# Nanobody substitutions against RNA 2',3'-cyclic phosphodiesterase

Target, the RNA 2',3'-cyclic phosphodiesterase from Sulfuriflexus: MPRPEQPKQQQPKQLNRQRLFFALWPDDAVRGACAGIIKQARNNHDGKAVQLNNLHITLAFLGYVSEAQRECVEAAADAISMAPFDLRFDHVGWFKRPKVLWLGAHETPEALLQLVADLNRGVRGCDIELDERPFATHLTLMRKVREFNEMETEPIDWRVDRFCLVQSLTHREGVEYQVVKSWQ

Starting nanobody, numbered sequentially along its chain: QVQLVESGGSLVQPGGSLRLSCAASGRTFSIQLMGWFRQAPGKEREFVAAITRKTGSANYADSAKGRFTLSRDNTKNTVYLQMNSLKPDDTAVYYCAALEVNRYDDDGDDKEYWGQGTQVTVSS

Co-folded model of the target and the binder:
Amino acid sequence: MPRPEQPKQQQPKQLNRQRLFFALWPDDAVRGACAGIIKQARNNHDGKAVQLNNLHITLAFLGYVSEAQRECVEAAADAISMAPFDLRFDHVGWFKRPKVLWLGAHETPEALLQLVADLNRGVRGCDIELDERPFATHLTLMRKVREFNEMETEPIDWRVDRFCLVQSLTHREGVEYQVVKSWQ
Amino acid sequence: QVQLVESGGSLVQPGGSLRLSCAASGRTFSIQLMGWFRQAPGKEREFVAAITRKTGSANYADSAKGRFTLSRDNTKNTVYLQMNSLKPDDTAVYYCAALEVNRYDDDGDDKEYWGQGTQVTVSS
Repeated sequence: MPRPEQPKQQQPKQLNRQRLFFALWPDDAVRGACAGIIKQARNNHDGKAVQLNNLHITLAFLGYVSEAQRECVEAAADAISMAPFDLRFDHVGWFKRPKVLWLGAHETPEALLQLVADLNRGVRGCDIELDERPFATHLTLMRKVREFNEMETEPIDWRVDRFCLVQSLTHREGVEYQVVKSWQ
Repeated sequence: QVQLVESGGSLVQPGGSLRLSCAASGRTFSIQLMGWFRQAPGKEREFVAAITRKTGSANYADSAKGRFTLSRDNTKNTVYLQMNSLKPDDTAVYYCAALEVNRYDDDGDDKEYWGQGTQVTVSS
């Protein structure tokens, strides 16, 4: 007796929802500076390096949001007055459980902490559940890293003056990120 | 693993009402969304409704708006689709679906789960 066919995955498009997150997105100069660190990291670690065009710092992951929720979070973000700040990446770290190698900053600017707090408050007002883990400034360099080998890095300075809303799209070749909207 | 069990499909007259249930079991804590799709004979599967597990925010296909209501009971890990003013065009197998969202990174390594389906027939 033949089994009925299982439905194919089309939920994100069929649900009228987008997979979204707020992020800091580096410019070409910062991205270029990160290229050397990624090369060193690949030489010292197993795993998969993040593509240069995909480098970012996640501020708030929203999951799959409806059109109404997206309009709500965009309105909340419109109300945020972001103070520009200087961010210095100065070390490489590793999160063991997710197996993520990252570029980090020993000092997190107060303006960045305020931006994250303002975004979290706005997003929670839109019926969106956020991760309760504390914000940690990190830019993912590699995934699927099973062992951490310490490495030295030259500092990378980034003048941050904007944040963005980003859609993630999954393809057979990997993830694509599309900046949907920016605020300055 | 997550398992989904639908119930409540039946034969009803046009204009009638029906309530479908979908109970989730297993490791349900990472499920962000639960919802319903349907597939009529000879047609492609279509979205009906979805609801966020934690906040209860629901969205509907145009064909369902105003007639169908999706609700949830998190103590039972169950969602309900109340279908009113049923039409012959609502005849289909209704499938429950759940979406597990990976929150450790942004790359979309999400998992989907499906039930076996429950038949709804709207006929005189």

All structures here are computed models, and the binding outcomes are predicted from them rather than measured.

## CDR2 near target Arg17

The first mutant is S57R+N59R. Binder Ser57 only grazes target Arg17 and Gln69, while binder Asn59 hydrogen-bonds to target Arg17 and the Leu15 backbone. The mutant is predicted to bind far worse than the starting design, which remains the reference. No reliable pose emerges, possibly because the added positive charges are repelled by target Arg17.

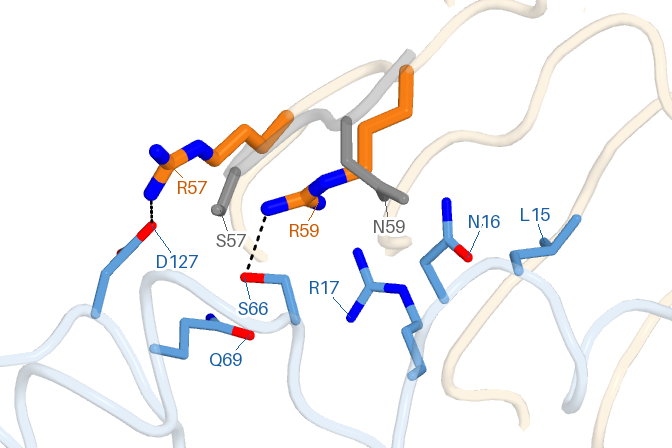
S57R+N59R near target Leu15, Arg17 and Gln69, with old side chains gray, new ones orange and target residues blue. Here and below, any dashes link polar atoms that lie close in one sampled model; the discussion ignores those that don't recur across predictions.

N59R alone replaces the same asparagine, which also lies against target Arg17. It is predicted to be strongly deleterious. The arginine rests on target Ser66 and makes none of the former hydrogen bonds, suggesting that this site suits a short, neutral polar group.

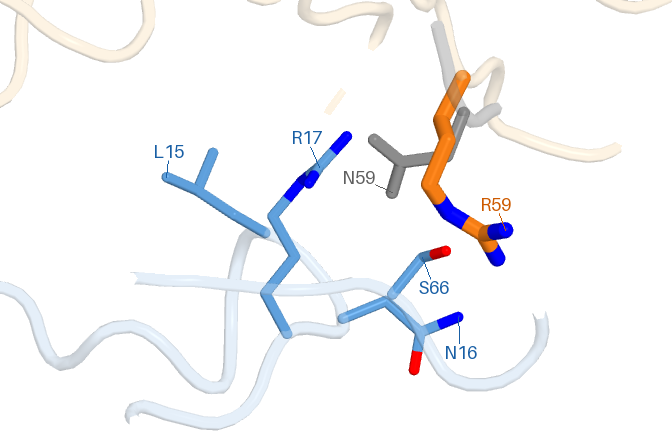
N59R with target Leu15, Arg17 and Ser66.

## CDR3 and neighboring loops

D110T replaces an aspartate that forms a salt bridge with target Arg19 and a hydrogen bond with target Tyr64. Affinity is expected to fall sharply, and the complex cannot be modeled with confidence. Threonine has no charge to offer target Arg19, so that pairing probably helps anchor CDR3.

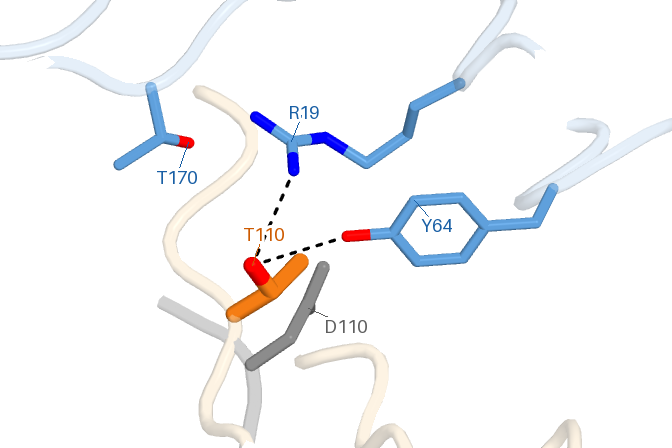
D110T with target Arg19, Tyr64 and Thr170.

V101T+Y104G changes a valine lying against target Phe61 and Tyr64 and a tyrosine lying against target Pro98 and Arg133. This mutant is predicted to bind much worse. The threonine only brushes the aromatic rings, and the glycine has no stable contact. Lost packing is a likely cause, though either substitution could be responsible.

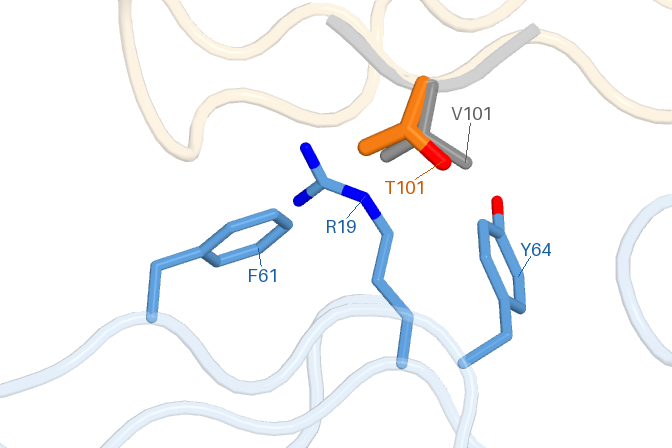
V101T with target Arg19, Phe61 and Tyr64.

In A50K+D105N, the original alanine lightly touches target Leu15, and the aspartate forms a salt bridge with target Arg143. The pair is predicted to be highly deleterious and yields no dependable pose. The lysine may crowd the interface, or the neutral asparagine may be a poor partner for target Arg143.

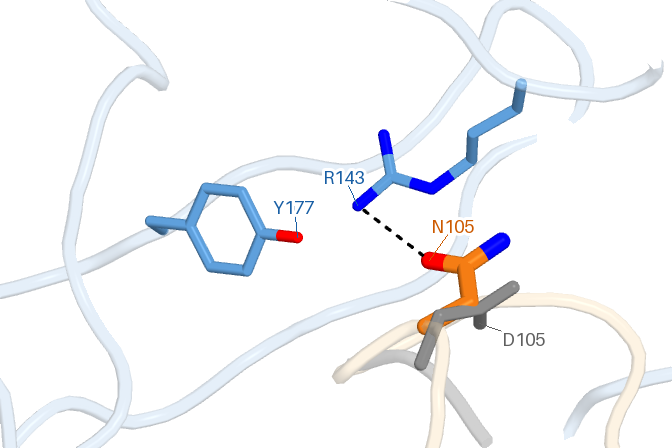
D105N with target Arg143 and Tyr177.

L33F+A97P alters a CDR1 leucine packed against target Arg17 and Tyr64, along with an alanine that has no lasting target contact. The mutant is predicted to bind worse. Phenylalanine keeps the leucine's partners and proline gains none, while binder Thr55 loses its hydrogen bond to the target Asp127 backbone. Added bulk or a constrained CDR3 might disturb the fit, but the contacts do not settle the cause.

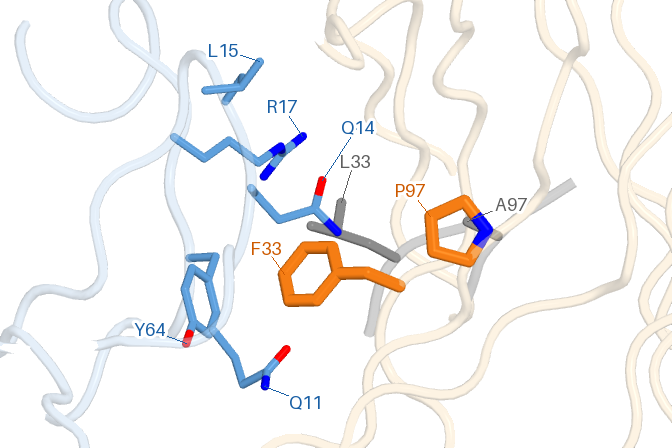
L33F+A97P with target Leu15, Arg17 and Tyr64.

D110E+E112I lengthens the acid paired with target Arg19 and replaces a glutamate resting on target Gln9 and Gln11. It is expected to reduce affinity. Binder Glu110 hydrogen-bonds to target Tyr64 and Thr170 but misses the salt bridge, and binder Ile112 meets target Gln9 and Pro12. Reach may matter as well as charge at position 110, although the isoleucine could also contribute.

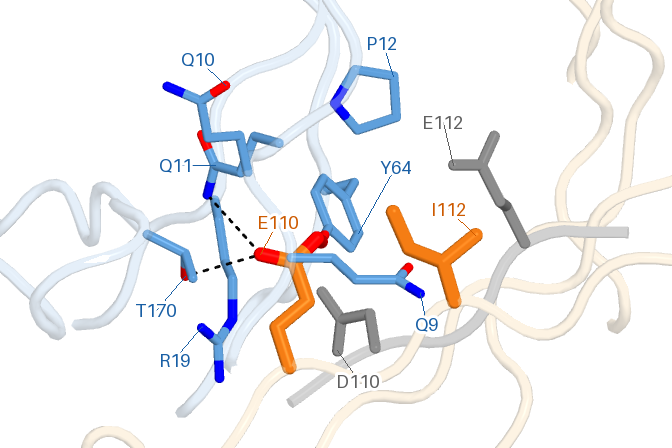
D110E+E112I with target Gln9, Pro12, Arg19, Tyr64 and Thr170.

## CDR2 between target Tyr64 and Glu129, with the CDR3 flanks

T52R+E112L replaces a threonine in faint contact with target Arg17 and the glutamate beside target Gln9 and Gln11. This mutant is predicted to bind better and becomes the reference. Despite approaching the like-charged target Arg17, binder Arg52 hydrogen-bonds to the backbone of target Leu62 and Tyr64. It also takes over the salt bridge to target Glu129 from binder Lys54. Binder Leu112 makes no steady contact, so the gain could reflect the new bonds, removal of the glutamate, or both.

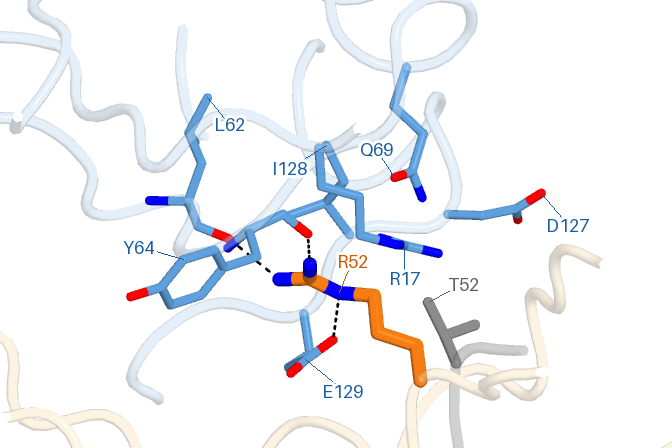
T52R with target Arg17, Leu62, Tyr64 and Glu129.

R52K keeps the charge of the arginine that links the target backbone to Glu129. The substitution is predicted to be strongly deleterious. Lysine retains the backbone bond to target Tyr64 but loses those to Leu62 and Glu129, and binder Gln32 loses contact with target Gly63 and Tyr64. A positive charge next to target Arg17 may be costly without the compensating bonds that arginine's branched tip can make.

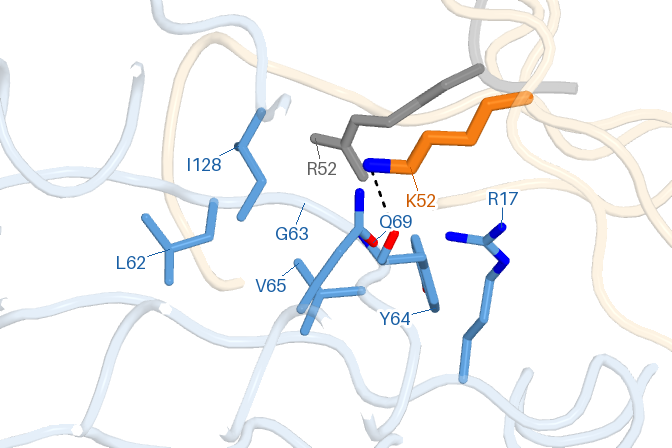
R52K with target Arg17, Leu62 and Tyr64.

R52G removes that side chain altogether, along with its bonds to target Leu62, Tyr64 and Glu129. It is predicted to be about neutral, and the reference keeps arginine. Glycine scarcely reaches target Arg17, but binder Lys54 regains the salt bridge to target Glu129 and binder Gln32 bonds to the target Leu62 backbone. Neighbors thus seem able to compensate, with no repulsion from position 52 to overcome. The arginine's bonds alone may therefore not explain the earlier gain.

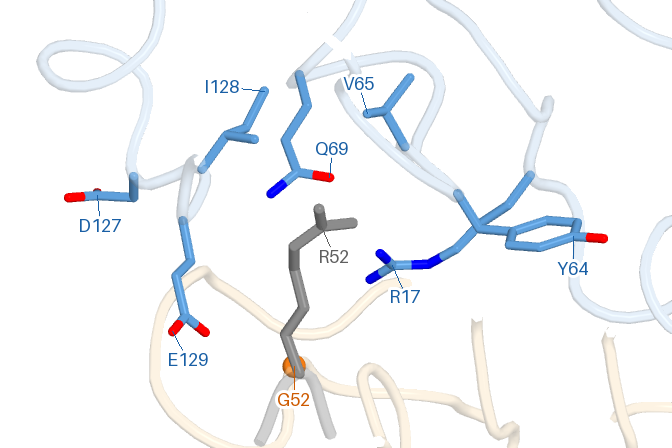
R52G with target Arg17, Tyr64 and Glu129.

R52L+L99T replaces the same arginine and a CDR3 leucine that leans on target Tyr64. Much weaker binding is predicted. Binder Leu52 lies against target Arg17 without polar bonds, and binder Thr99 still touches target Tyr64. Since glycine is tolerated, the missing arginine bonds are an insufficient explanation. Nonpolar bulk at 52 or a smaller, polar residue at 99 may be the problem.

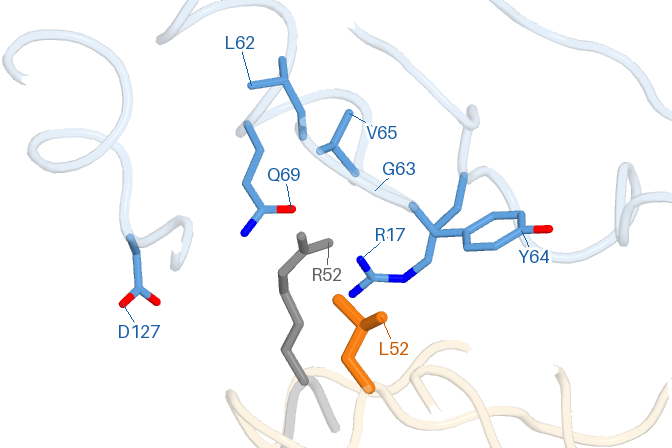
R52L with target Arg17, Leu62 and Tyr64.

T55S+L112D changes a threonine that covers target Asp127, Ile128 and Glu129 and bonds to the Asp127 backbone, plus a leucine with no persistent contact. The pair is expected to reduce affinity greatly. The serine only skims that target loop, and the aspartate just reaches target Lys13. Threonine's methyl group may help seat CDR2, though returning an acid to position 112 could also be costly.

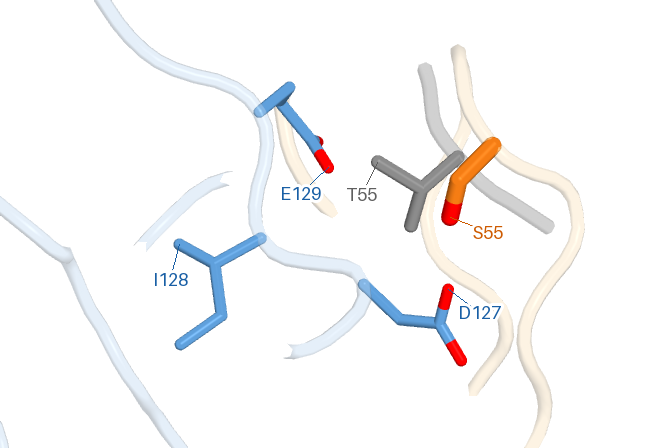
T55S with target Asp127, Ile128 and Glu129.

S57N+L99I replaces a serine at the fringe of target Arg17, Gln69 and Asp127 and the leucine on target Tyr64. The pair is predicted to be beneficial and is carried into the reference. Binder Asn57 hydrogen-bonds to target Arg17 and Gln69, while binder Ile99 contacts both target Tyr64 and Pro12. A neutral amide plausibly suits this polar patch, and the branched isoleucine may fill space better. Their shares cannot be separated.

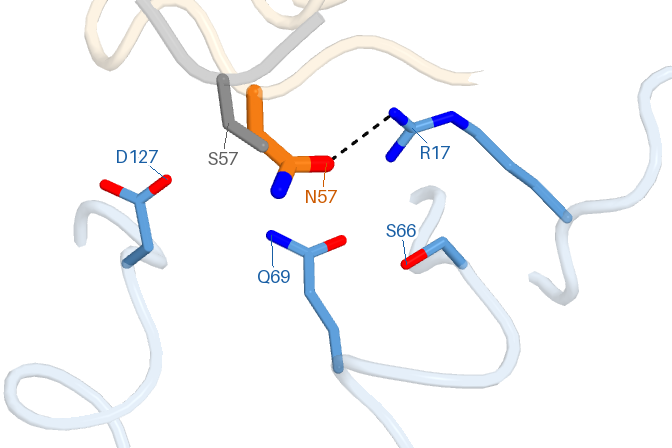
S57N with target Arg17, Gln69 and Asp127.

## CDR3 and CDR1 along the target strands

D106F replaces an aspartate that hydrogen-bonds to target His56 and Thr58 and, through its backbone, to target Tyr177. It is expected to enhance affinity, and this mutant becomes the reference. The phenylalanine settles against target Phe61 and Asp131, with its backbone bonded to target Arg19. Binder Asp107 now bonds to target His56 and Tyr177. The loop appears to gain aromatic packing while a neighbor takes over much of the polar role.

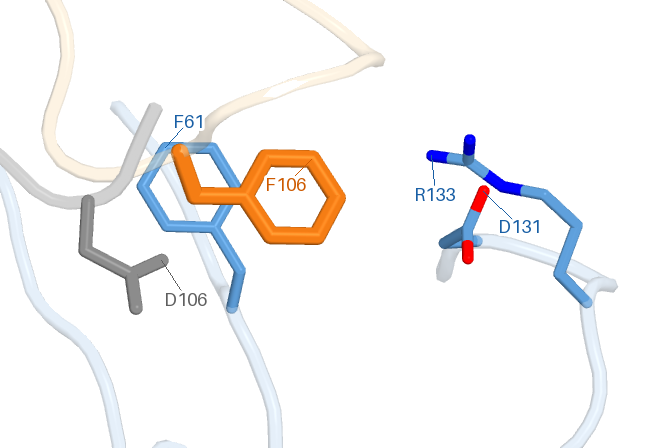
D106F with target Phe61, Asp131 and Arg133, the old binder laid onto the new pose.

L33W+G108N enlarges a leucine touching target Leu15, Arg17 and Tyr64 and a glycine that grazes target Arg19 and Arg143. The mutant is predicted to bind far worse. Tryptophan bonds to the target Tyr64 backbone and asparagine to target Thr170, but the pose shifts and binder Asn57 loses its bonds to target Arg17. Either larger side chain may displace the nanobody, at a cost the new bonds do not repay.

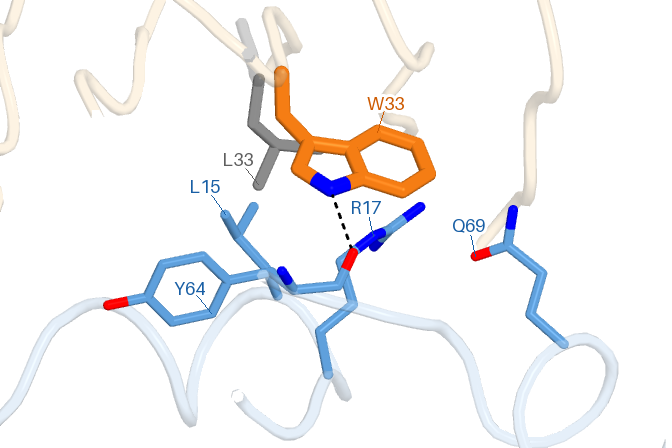
L33W with target Leu15, Arg17 and Tyr64.

D105T removes the acid paired with target Arg143. The substitution is predicted to be deleterious and is not kept. Threonine makes only marginal contact with target Arg19, and the pose moves. Binder Arg103 loses its backbone bond to target Arg133, and binder Tyr104 leaves target Arg97. The salt bridge probably holds this stretch of CDR3 in place.

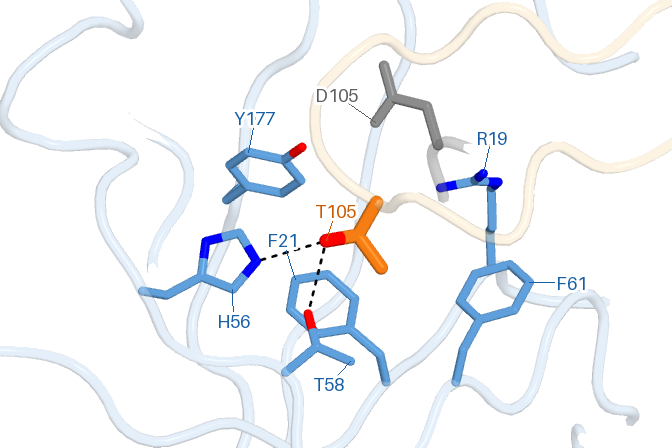
D105T with target Arg19, His56 and Phe61, the old binder laid onto the new pose.

## The whole interface

The best design carries T52R+S57N+L99I+D106F+E112L. Its interface is modeled with confidence, and it is predicted to bind far better than the starting nanobody.

Final sequence: QVQLVESGGSLVQPGGSLRLSCAASGRTFSIQLMGWFRQAPGKEREFVAAIRRKTGNANYADSAKGRFTLSRDNTKNTVYLQMNSLKPDDTAVYYCAAIEVNRYDFDGDDKLYWGQGTQVTVSS

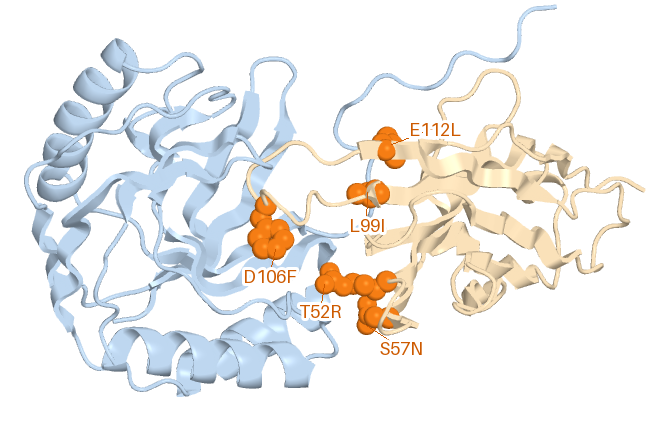
The final complex, with the target pale blue, the binder pale orange and side chains that differ from the start as orange spheres.

The predictions favor a CDR3 that combines well-placed acids with hydrophobic packing. Binder Asp105 and Asp110 pair with target Arg143 and Arg19, and binder Phe106 lies on target Phe61. Evidence from paired substitutions also supports binder Ile99 against target Pro12 and Tyr64, Val101 against Phe61, and Tyr104 against Arg97 and Pro98. Leucine is retained at binder position 112, where it touches target Pro12 in the final model.

In CDR2, the predictions favor neutral amides at 57 and 59 beside target Arg17 and, less certainly, threonine at 55 against the target Asp127 to Glu129 loop. Position 52 accepts either a well-bonded arginine or a glycine.

They disfavor lysine at binder position 52, arginine at 59, and loss of the charge at 105 or 110. Aromatic replacements for binder Leu33 and a longer acid at 110 also look unfavorable, though these appear only alongside other substitutions.